Scientist: The surface our binder covers is a mostly helical face of a TetR family transcriptional regulator from Pseudomonadota, with both nonpolar and charged side chains. The binder is a 70-residue minibinder with three helices.

The target sequence is: MKSPVKPAEPPKKKRARATTAAHDEKRHEIIAACASLFDRVGYHGTSMQMLADEVGLGKPTLYHYFASKGDILYEMHQLHIDAMIGGLQGDAQHGDAQPVELLESACASTLREIALHPGYVRAFMDHYAELEDKQRAEMRHRRREYFTRITNIIRDGIAKGHFREMDPELATLTFVGMCNWAYKWYPRMADEVPPEKMAKSMCQILLDGFNKR

The starting binder is: MDELDRLLELALFDFLEFVQDQGDDIGFDLSPEEMPEIMRLYRRFNRRMIRFFVSLDGDDFDEFLEFFRR

Folding the sequences together gives this model.
Amino acid sequence: MKSPVKPAEPPKKKRARATTAAHDEKRHEIIAACASLFDRVGYHGTSMQMLADEVGLGKPTLYHYFASKGDILYEMHQLHIDAMIGGLQGDAQHGDAQPVELLESACASTLREIALHPGYVRAFMDHYAELEDKQRAEMRHRRREYFTRITNIIRDGIAKGHFREMDPELATLTFVGMCNWAYKWYPRMADEVPPEKMAKSMCQILLDGFNKR
Amino acid sequence: MDELDRLLELALFDFLEFVQDQGDDIGFDLSPEEMPEIMRLYRRFNRRMIRFFVSLDGDDFDEFLEFFRR
């Protein structure tokens, strides 16, 4: 029994080697190809060699960008949660957004991600357990951050009299659950009902149950 | 719509498992006392979503129903 498991190149040099814009563009191409492979052959059926073949790179060049498919899976998780949290910040920075508008934007961001990057969203929803322990712990923190931001929006809606009195964390779990659960059915409809229109309709339905009466 | 009602109840089970998993992923422990409110909101949400999809053409409605038949 032998085998140090480390790759031939030191990992830290990967982060310092390319111009930021060109490097990021190639990373996105690799991540998208990897998501397509996960969809076609599953996470465990995907290899770095298959990915190298898919993107037309030599394996050493691919390892310059990512040390493992697990690191690519983690990047998919980061891209999705960044889009979700970023959607909240963009609308909130306008100063006049009301709790209903902020929740509609959050739902729209989820549906937009489902429509544009269904592989990333499936990885986020279905492959969380495949993350390495440290990556999974960090992603748990990021998921909790998103949950807390939605809870604060709902709490603000209750305080302003827009929403009825309710347990804000339970309302958050219900809201986030309904939005995220759409990953199972919305891809079939995304061509016919755009994310913004679907989010508006879903939020009208869901928030009618929250509204002060 | 007896078949739709049955499909909605099966989807309720799937949704509750999903919500519990989402809570577990962030360390939120969903208590048995909290389940009935989630169930009421879910059932109300799905009935209203069906009305929305019925307002679309029939192909969209059939696609929505196929999700519940899985």

Colleague: Every structure here is predicted, and each binding outcome is computed from those structures rather than measured. Residues we name with numbers up to 70 are the binder's, and those above 100 are the target's.

Scientist: The first step is E63->F. Might that variant be expected to bind more poorly?

Colleague: No, predicted binding is similar, so the start remains the running best. Binder E63, in helix 3, sits near the like charge of target E192. Phenylalanine removes that pairing and rests against R188 and M189, with no evident benefit.

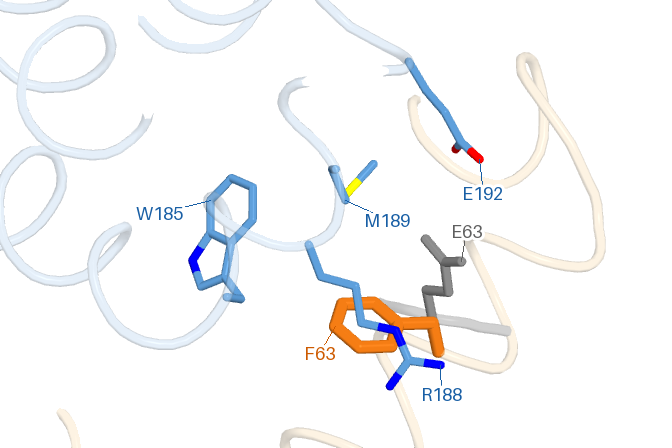
E63->F beside target W185, R188, M189 and E192, with the old side chain gray, the new one orange and target residues blue. Each close-up shows one of several predicted models, with close polar atoms joined by dashes; the text counts only contacts that most of the models share.

Scientist: Does the F53->L variant bind more tightly or more loosely than the running best?

Colleague: Neither; it is predicted to bind about as well and is not kept. In helix 2, F53 touches target W185, M189 and M198, while the smaller leucine reaches only M189. Binder E37 also loses its salt bridge to R164, and F67 its contact with W185. The contacts don't explain why this costs so little.

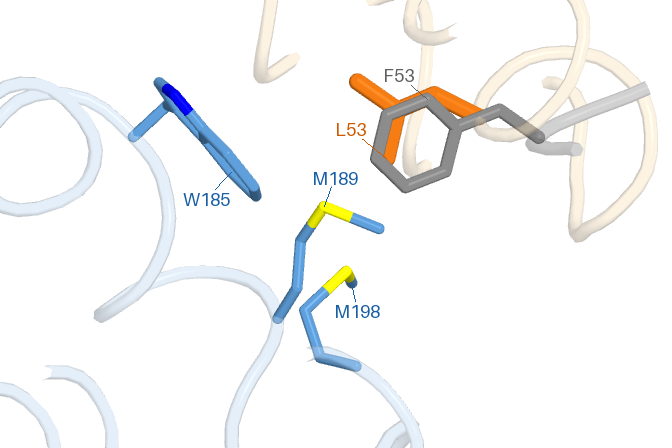
F53->L beside target W185, M189 and M198.

Scientist: Does E63->D enhance binding?

Colleague: No, predicted binding is essentially unaltered, and E63 stays. Aspartate lies against target R188, and binder R44 gains contact with D208. The close approach to E192 disappears, though the side chain remains negative.

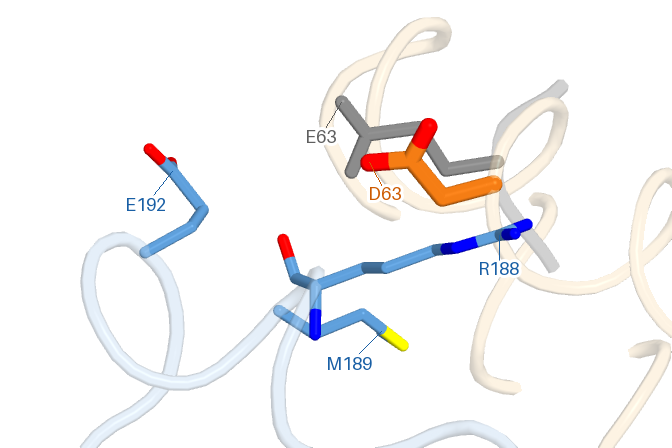
E63->D near target R188, M189 and E192.

Scientist: Where does D14->Y with F18->Q stand relative to the running best?

Colleague: Behind it in predicted binding, so both are dropped. In helix 1, D14 hydrogen-bonds to target W181 and forms a salt bridge with K184, while F18 nestles among G177, N180, W181 and Y183. The variant cannot be placed reliably, so its contacts are unknown. Losing either the charge or the ring could be responsible.

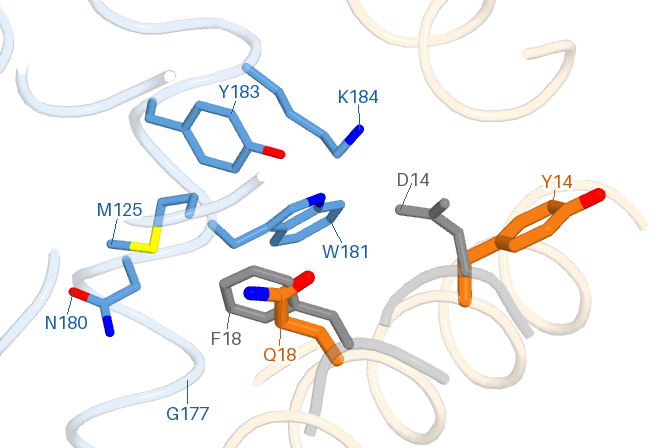
D14->Y and F18->Q with target M125, G177, N180, W181, Y183 and K184.

Scientist: Is F15->L with E63->K a favourable change?

Colleague: Yes, the predicted gain is large, and this becomes the running best. K63 turns a like-charge pairing with target E192 into a salt bridge and also touches R188. In helix 1, L15 keeps the phenylalanine's contact with W181 but gives up G177 and M178. Binder Y42 shifts from W181 to T174, hydrogen-bonding to its backbone, while R44 bonds to the backbone of I205 and is no longer near R213. Charge matching plausibly helps, but neither edit can be credited alone.

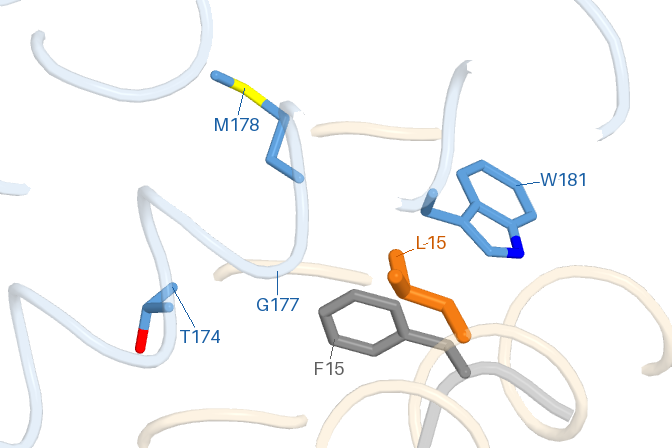
F15->L beside target T174, G177, M178 and W181.

Scientist: Might F18->Y be expected to weaken binding?

Colleague: Yes, far poorer binding is expected, so F18 stays. Tyrosine retains target M125, N180, W181 and Y183 but loses G177. Binder E37 also slips from L170, and L41 from T174. I infer that this site suits a plain ring and accommodates the added hydroxyl poorly.

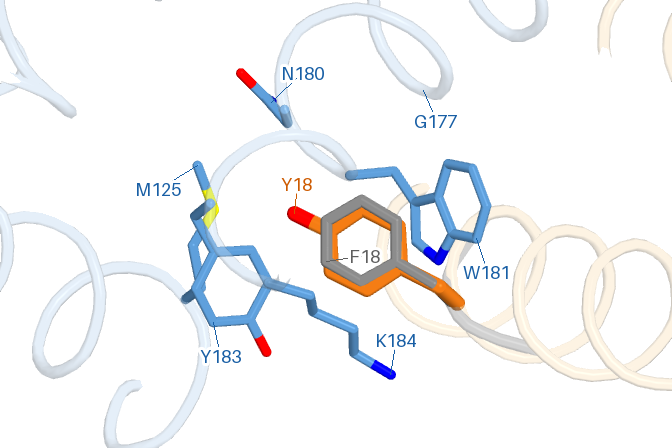
F18->Y among target M125, G177, N180, W181, Y183 and K184.

Scientist: Does D25->Q make binding tighter or looser?

Colleague: Neither, as modelled, and it is not carried forward. In helix 1, D25 forms a salt bridge with target R143. Glutamine substitutes a hydrogen bond and preserves both the contact and the backbone hydrogen bond with Y128. A neutral polar partner seems enough for this arginine.

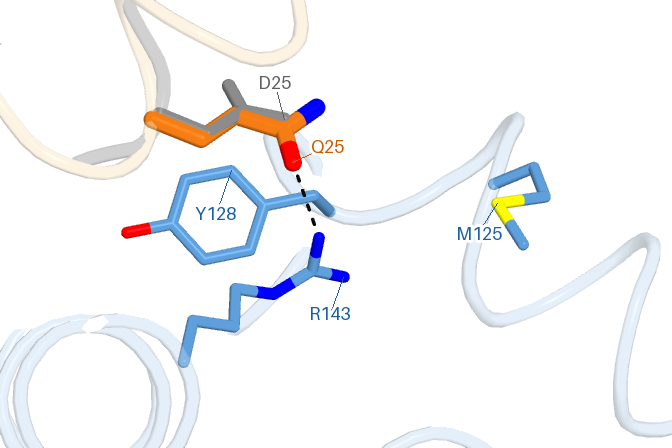
D25->Q near target M125, Y128 and R143.

Scientist: Does I26->V with F64->L enhance binding?

Colleague: No, it sharply reduces predicted binding, and neither is kept. I26, in helix 1, lies against target R143, R144 and F147; valine loses the packing with R144 but keeps the backbone hydrogen bond to it. F64, in helix 3, spans W181 and W185, whereas leucine reaches only W185. Binder V19 gains G177, but L41 loses F210, and R44 loses its bond to I205 and its packing with D208. Both smaller side chains may fill their sites less well, though their effects cannot be separated.

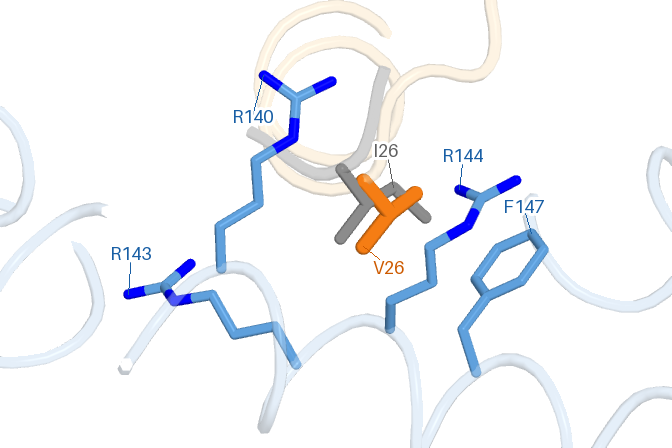
I26->V beside target R140, R143, R144 and F147.

Scientist: Where does F18->Y with F28->P stand?

Colleague: Far behind the running best in the predictions, so it is set aside. F18 normally sits by target G177 and W181, and F28, in a loop, covers E169 and L173. No dependable arrangement emerges for the variant. F18->Y was already very costly alone, so this step says little about the proline.

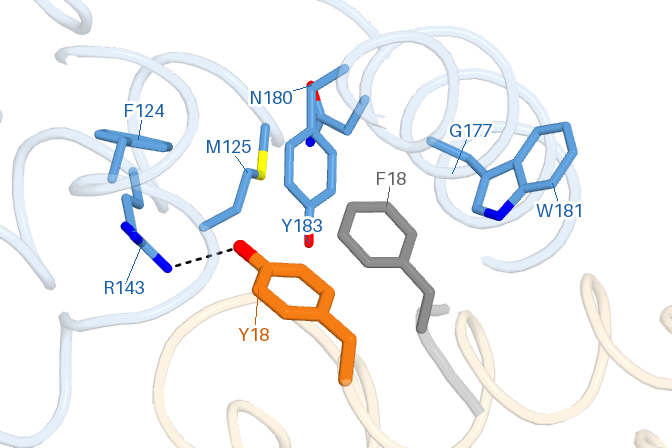
F18->Y with target F124, M125, R143, G177, N180, W181 and Y183.

Scientist: Is F67->T favourable for binding?

Colleague: Yes, it is predicted to be favourable and joins the running best. In helix 3, F67 touches only target K184. Threonine keeps that contact, adds W185 and hydrogen-bonds to R188, while binder K63 gains a bond to the backbone of R188. A small hydroxyl-bearing side chain probably suits these charged neighbours better than a bulky ring.

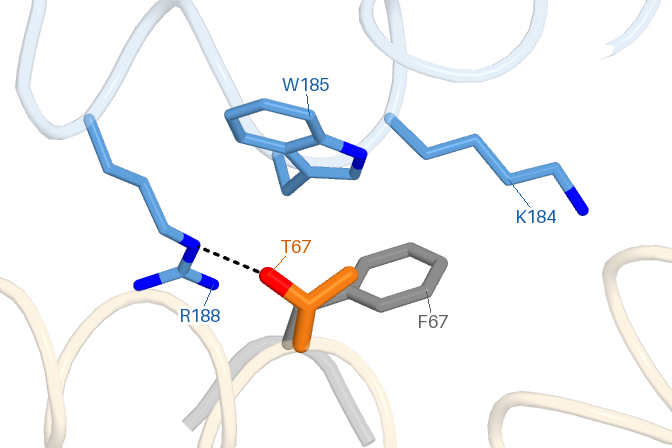
F67->T beside target K184, W185 and R188.

Scientist: Might the variant with G23->A and F52->Y bind more poorly?

Colleague: No, similar binding is expected, and the running best stands. In helix 1, alanine firms up the glycine's glancing contact with target L173. In helix 2, Y52 keeps M198 and S201 and adds a hydrogen bond to S201. Binder D25 gains a backbone hydrogen bond with Y128, and F28 reaches F147, yet these additions bring no clear advantage.

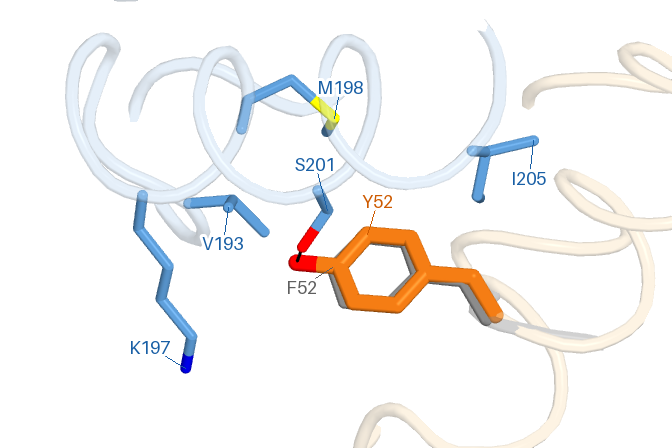
F52->Y near target V193, K197, M198, S201 and I205.

Scientist: With D14->Y alone, is binding tighter or looser?

Colleague: Looser, by prediction, so D14 stays. Tyrosine leans on target W181 but forfeits the aspartate's hydrogen bond to it and the salt bridge with K184. Binder A11 and F64 also lose W181, and F18 loses G177, although I38 gains T174. The short carboxylate appears to supply polar pairing that the ring cannot replace.

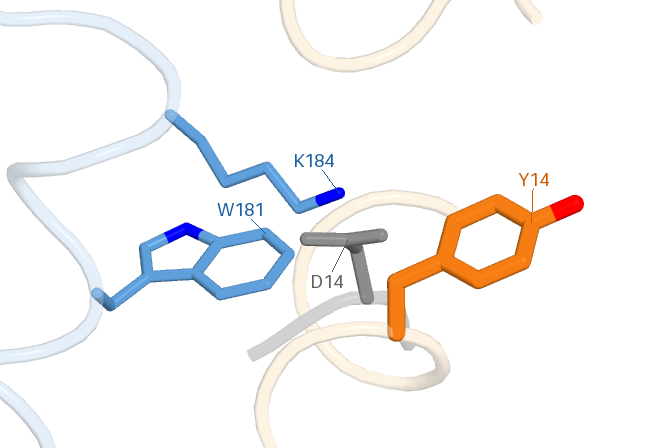
D14->Y beside target W181 and K184.

Scientist: Does N46->Y enhance binding?

Colleague: No, it reduces predicted binding and is dropped. Both side chains touch target W181 from helix 2. With tyrosine, binder L15 and Y42 gain M178 and V19 gains G177, but L41 loses T174, and R44 loses its I205 bond and D208 packing. The extra bulk may shift how the helix sits.

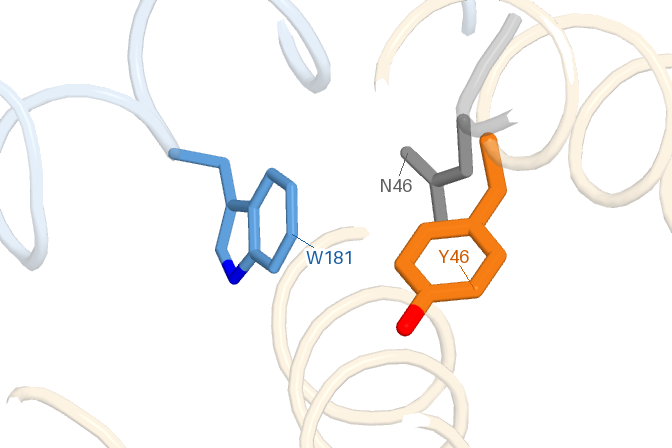
N46->Y beside target W181.

Scientist: Where does F13->D with F52->Y stand against the running best?

Colleague: Far behind in predicted binding, so neither is kept. Position 13, in helix 1, has no consistent target contact before or after. Residue 52 leaves target M198 and S201 and only grazes V193. The gains at M178 and G177 and the R44 losses from the previous step recur. Since F52->Y was tolerated alongside G23->A, I suspect F13->D, perhaps through disturbing the binder's own fold, but it is not tested alone.

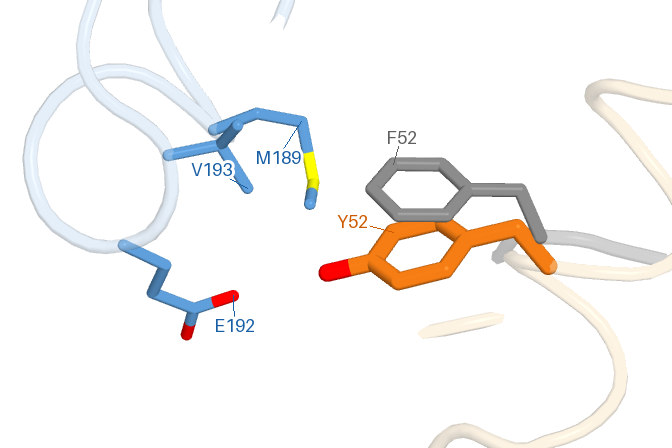
F52->Y near target M189, E192 and V193, with the old binder laid onto the new pose.

Scientist: Is R44->I with K63->E a favourable change?

Colleague: No, it is predicted to be unfavourable, and both are dropped. In helix 2, R44 forms a salt bridge with target D208 and bonds to the backbone of I205; isoleucine makes no lasting contact. E63 still touches R188 but loses the lysine's backbone bond there, its M189 contact and its E192 salt bridge. Binder F45 also loses L206. Each edit removes a positive partner for a target acid, so either could matter.

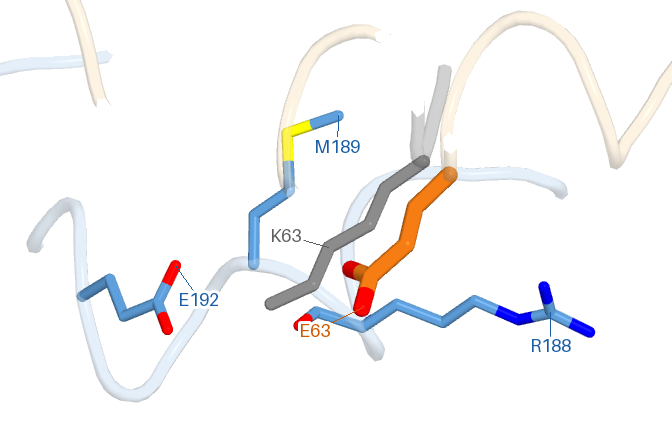
K63->E near target R188, M189 and E192.

Scientist: Might D25->Q be expected to weaken binding on the current running best?

Colleague: No, predicted binding is again similar, and D25 stays. Glutamine trades the salt bridge with target R143 for a hydrogen bond and close contact, keeps touching Y128 and adds a backbone hydrogen bond there. The exchange looks roughly even.

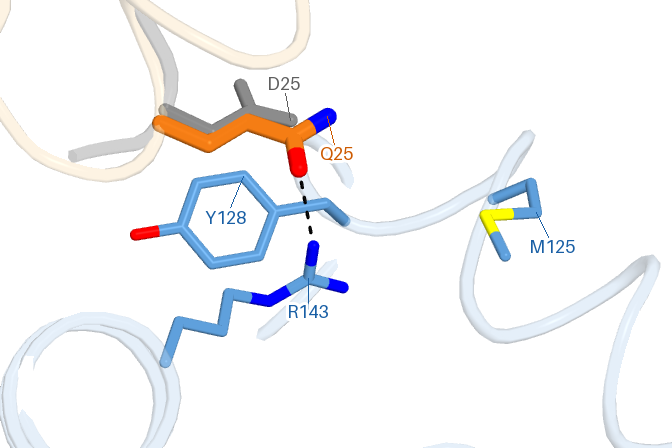
D25->Q beside target M125, Y128 and R143.

Scientist: Which design is best overall?

Colleague: The one carrying F15->L, E63->K and F67->T. It is predicted to bind far better than the start, with a confidently modelled interface.

Its sequence is: MDELDRLLELALFDLLEFVQDQGDDIGFDLSPEEMPEIMRLYRRFNRRMIRFFVSLDGDDFDKFLETFRR

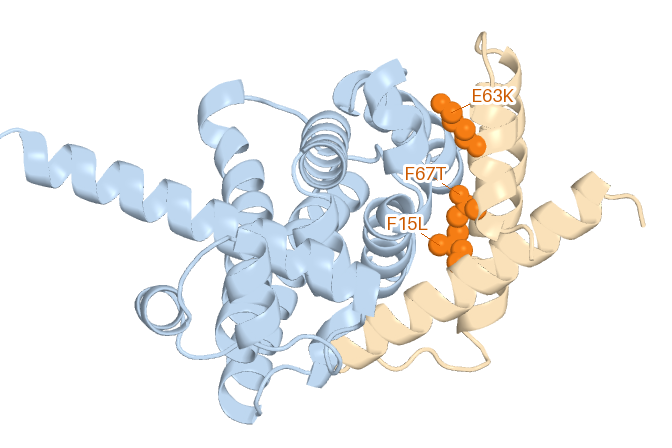
The whole final complex, with the target pale blue, the binder pale orange and side chains that differ from the start as orange spheres.

Scientist: What does this target want from a binder?

Colleague: The predictions favour nonpolar coverage around target W181, with matched polar groups nearby. The clearest evidence supports phenylalanine at binder position 18, aspartate at 14 facing W181 and K184, a compact asparagine at 46, and threonine at 67 bonding to R188. Paired edits suggest, less directly, leucine at 15, full-sized hydrophobic residues at 26 and 64, and positive residues at 44 and 63 facing D208 and E192. Binder F45 and M49 cover the nonpolar patch at M202 and I205, though neither is varied.

The predictions favour avoiding tyrosine at 14, 18 and 46, and probably aspartate at 13, even though it lacks steady target contact. They tolerate glutamine at 25 and leucine at 53, and added contacts alone do not ensure better predicted binding.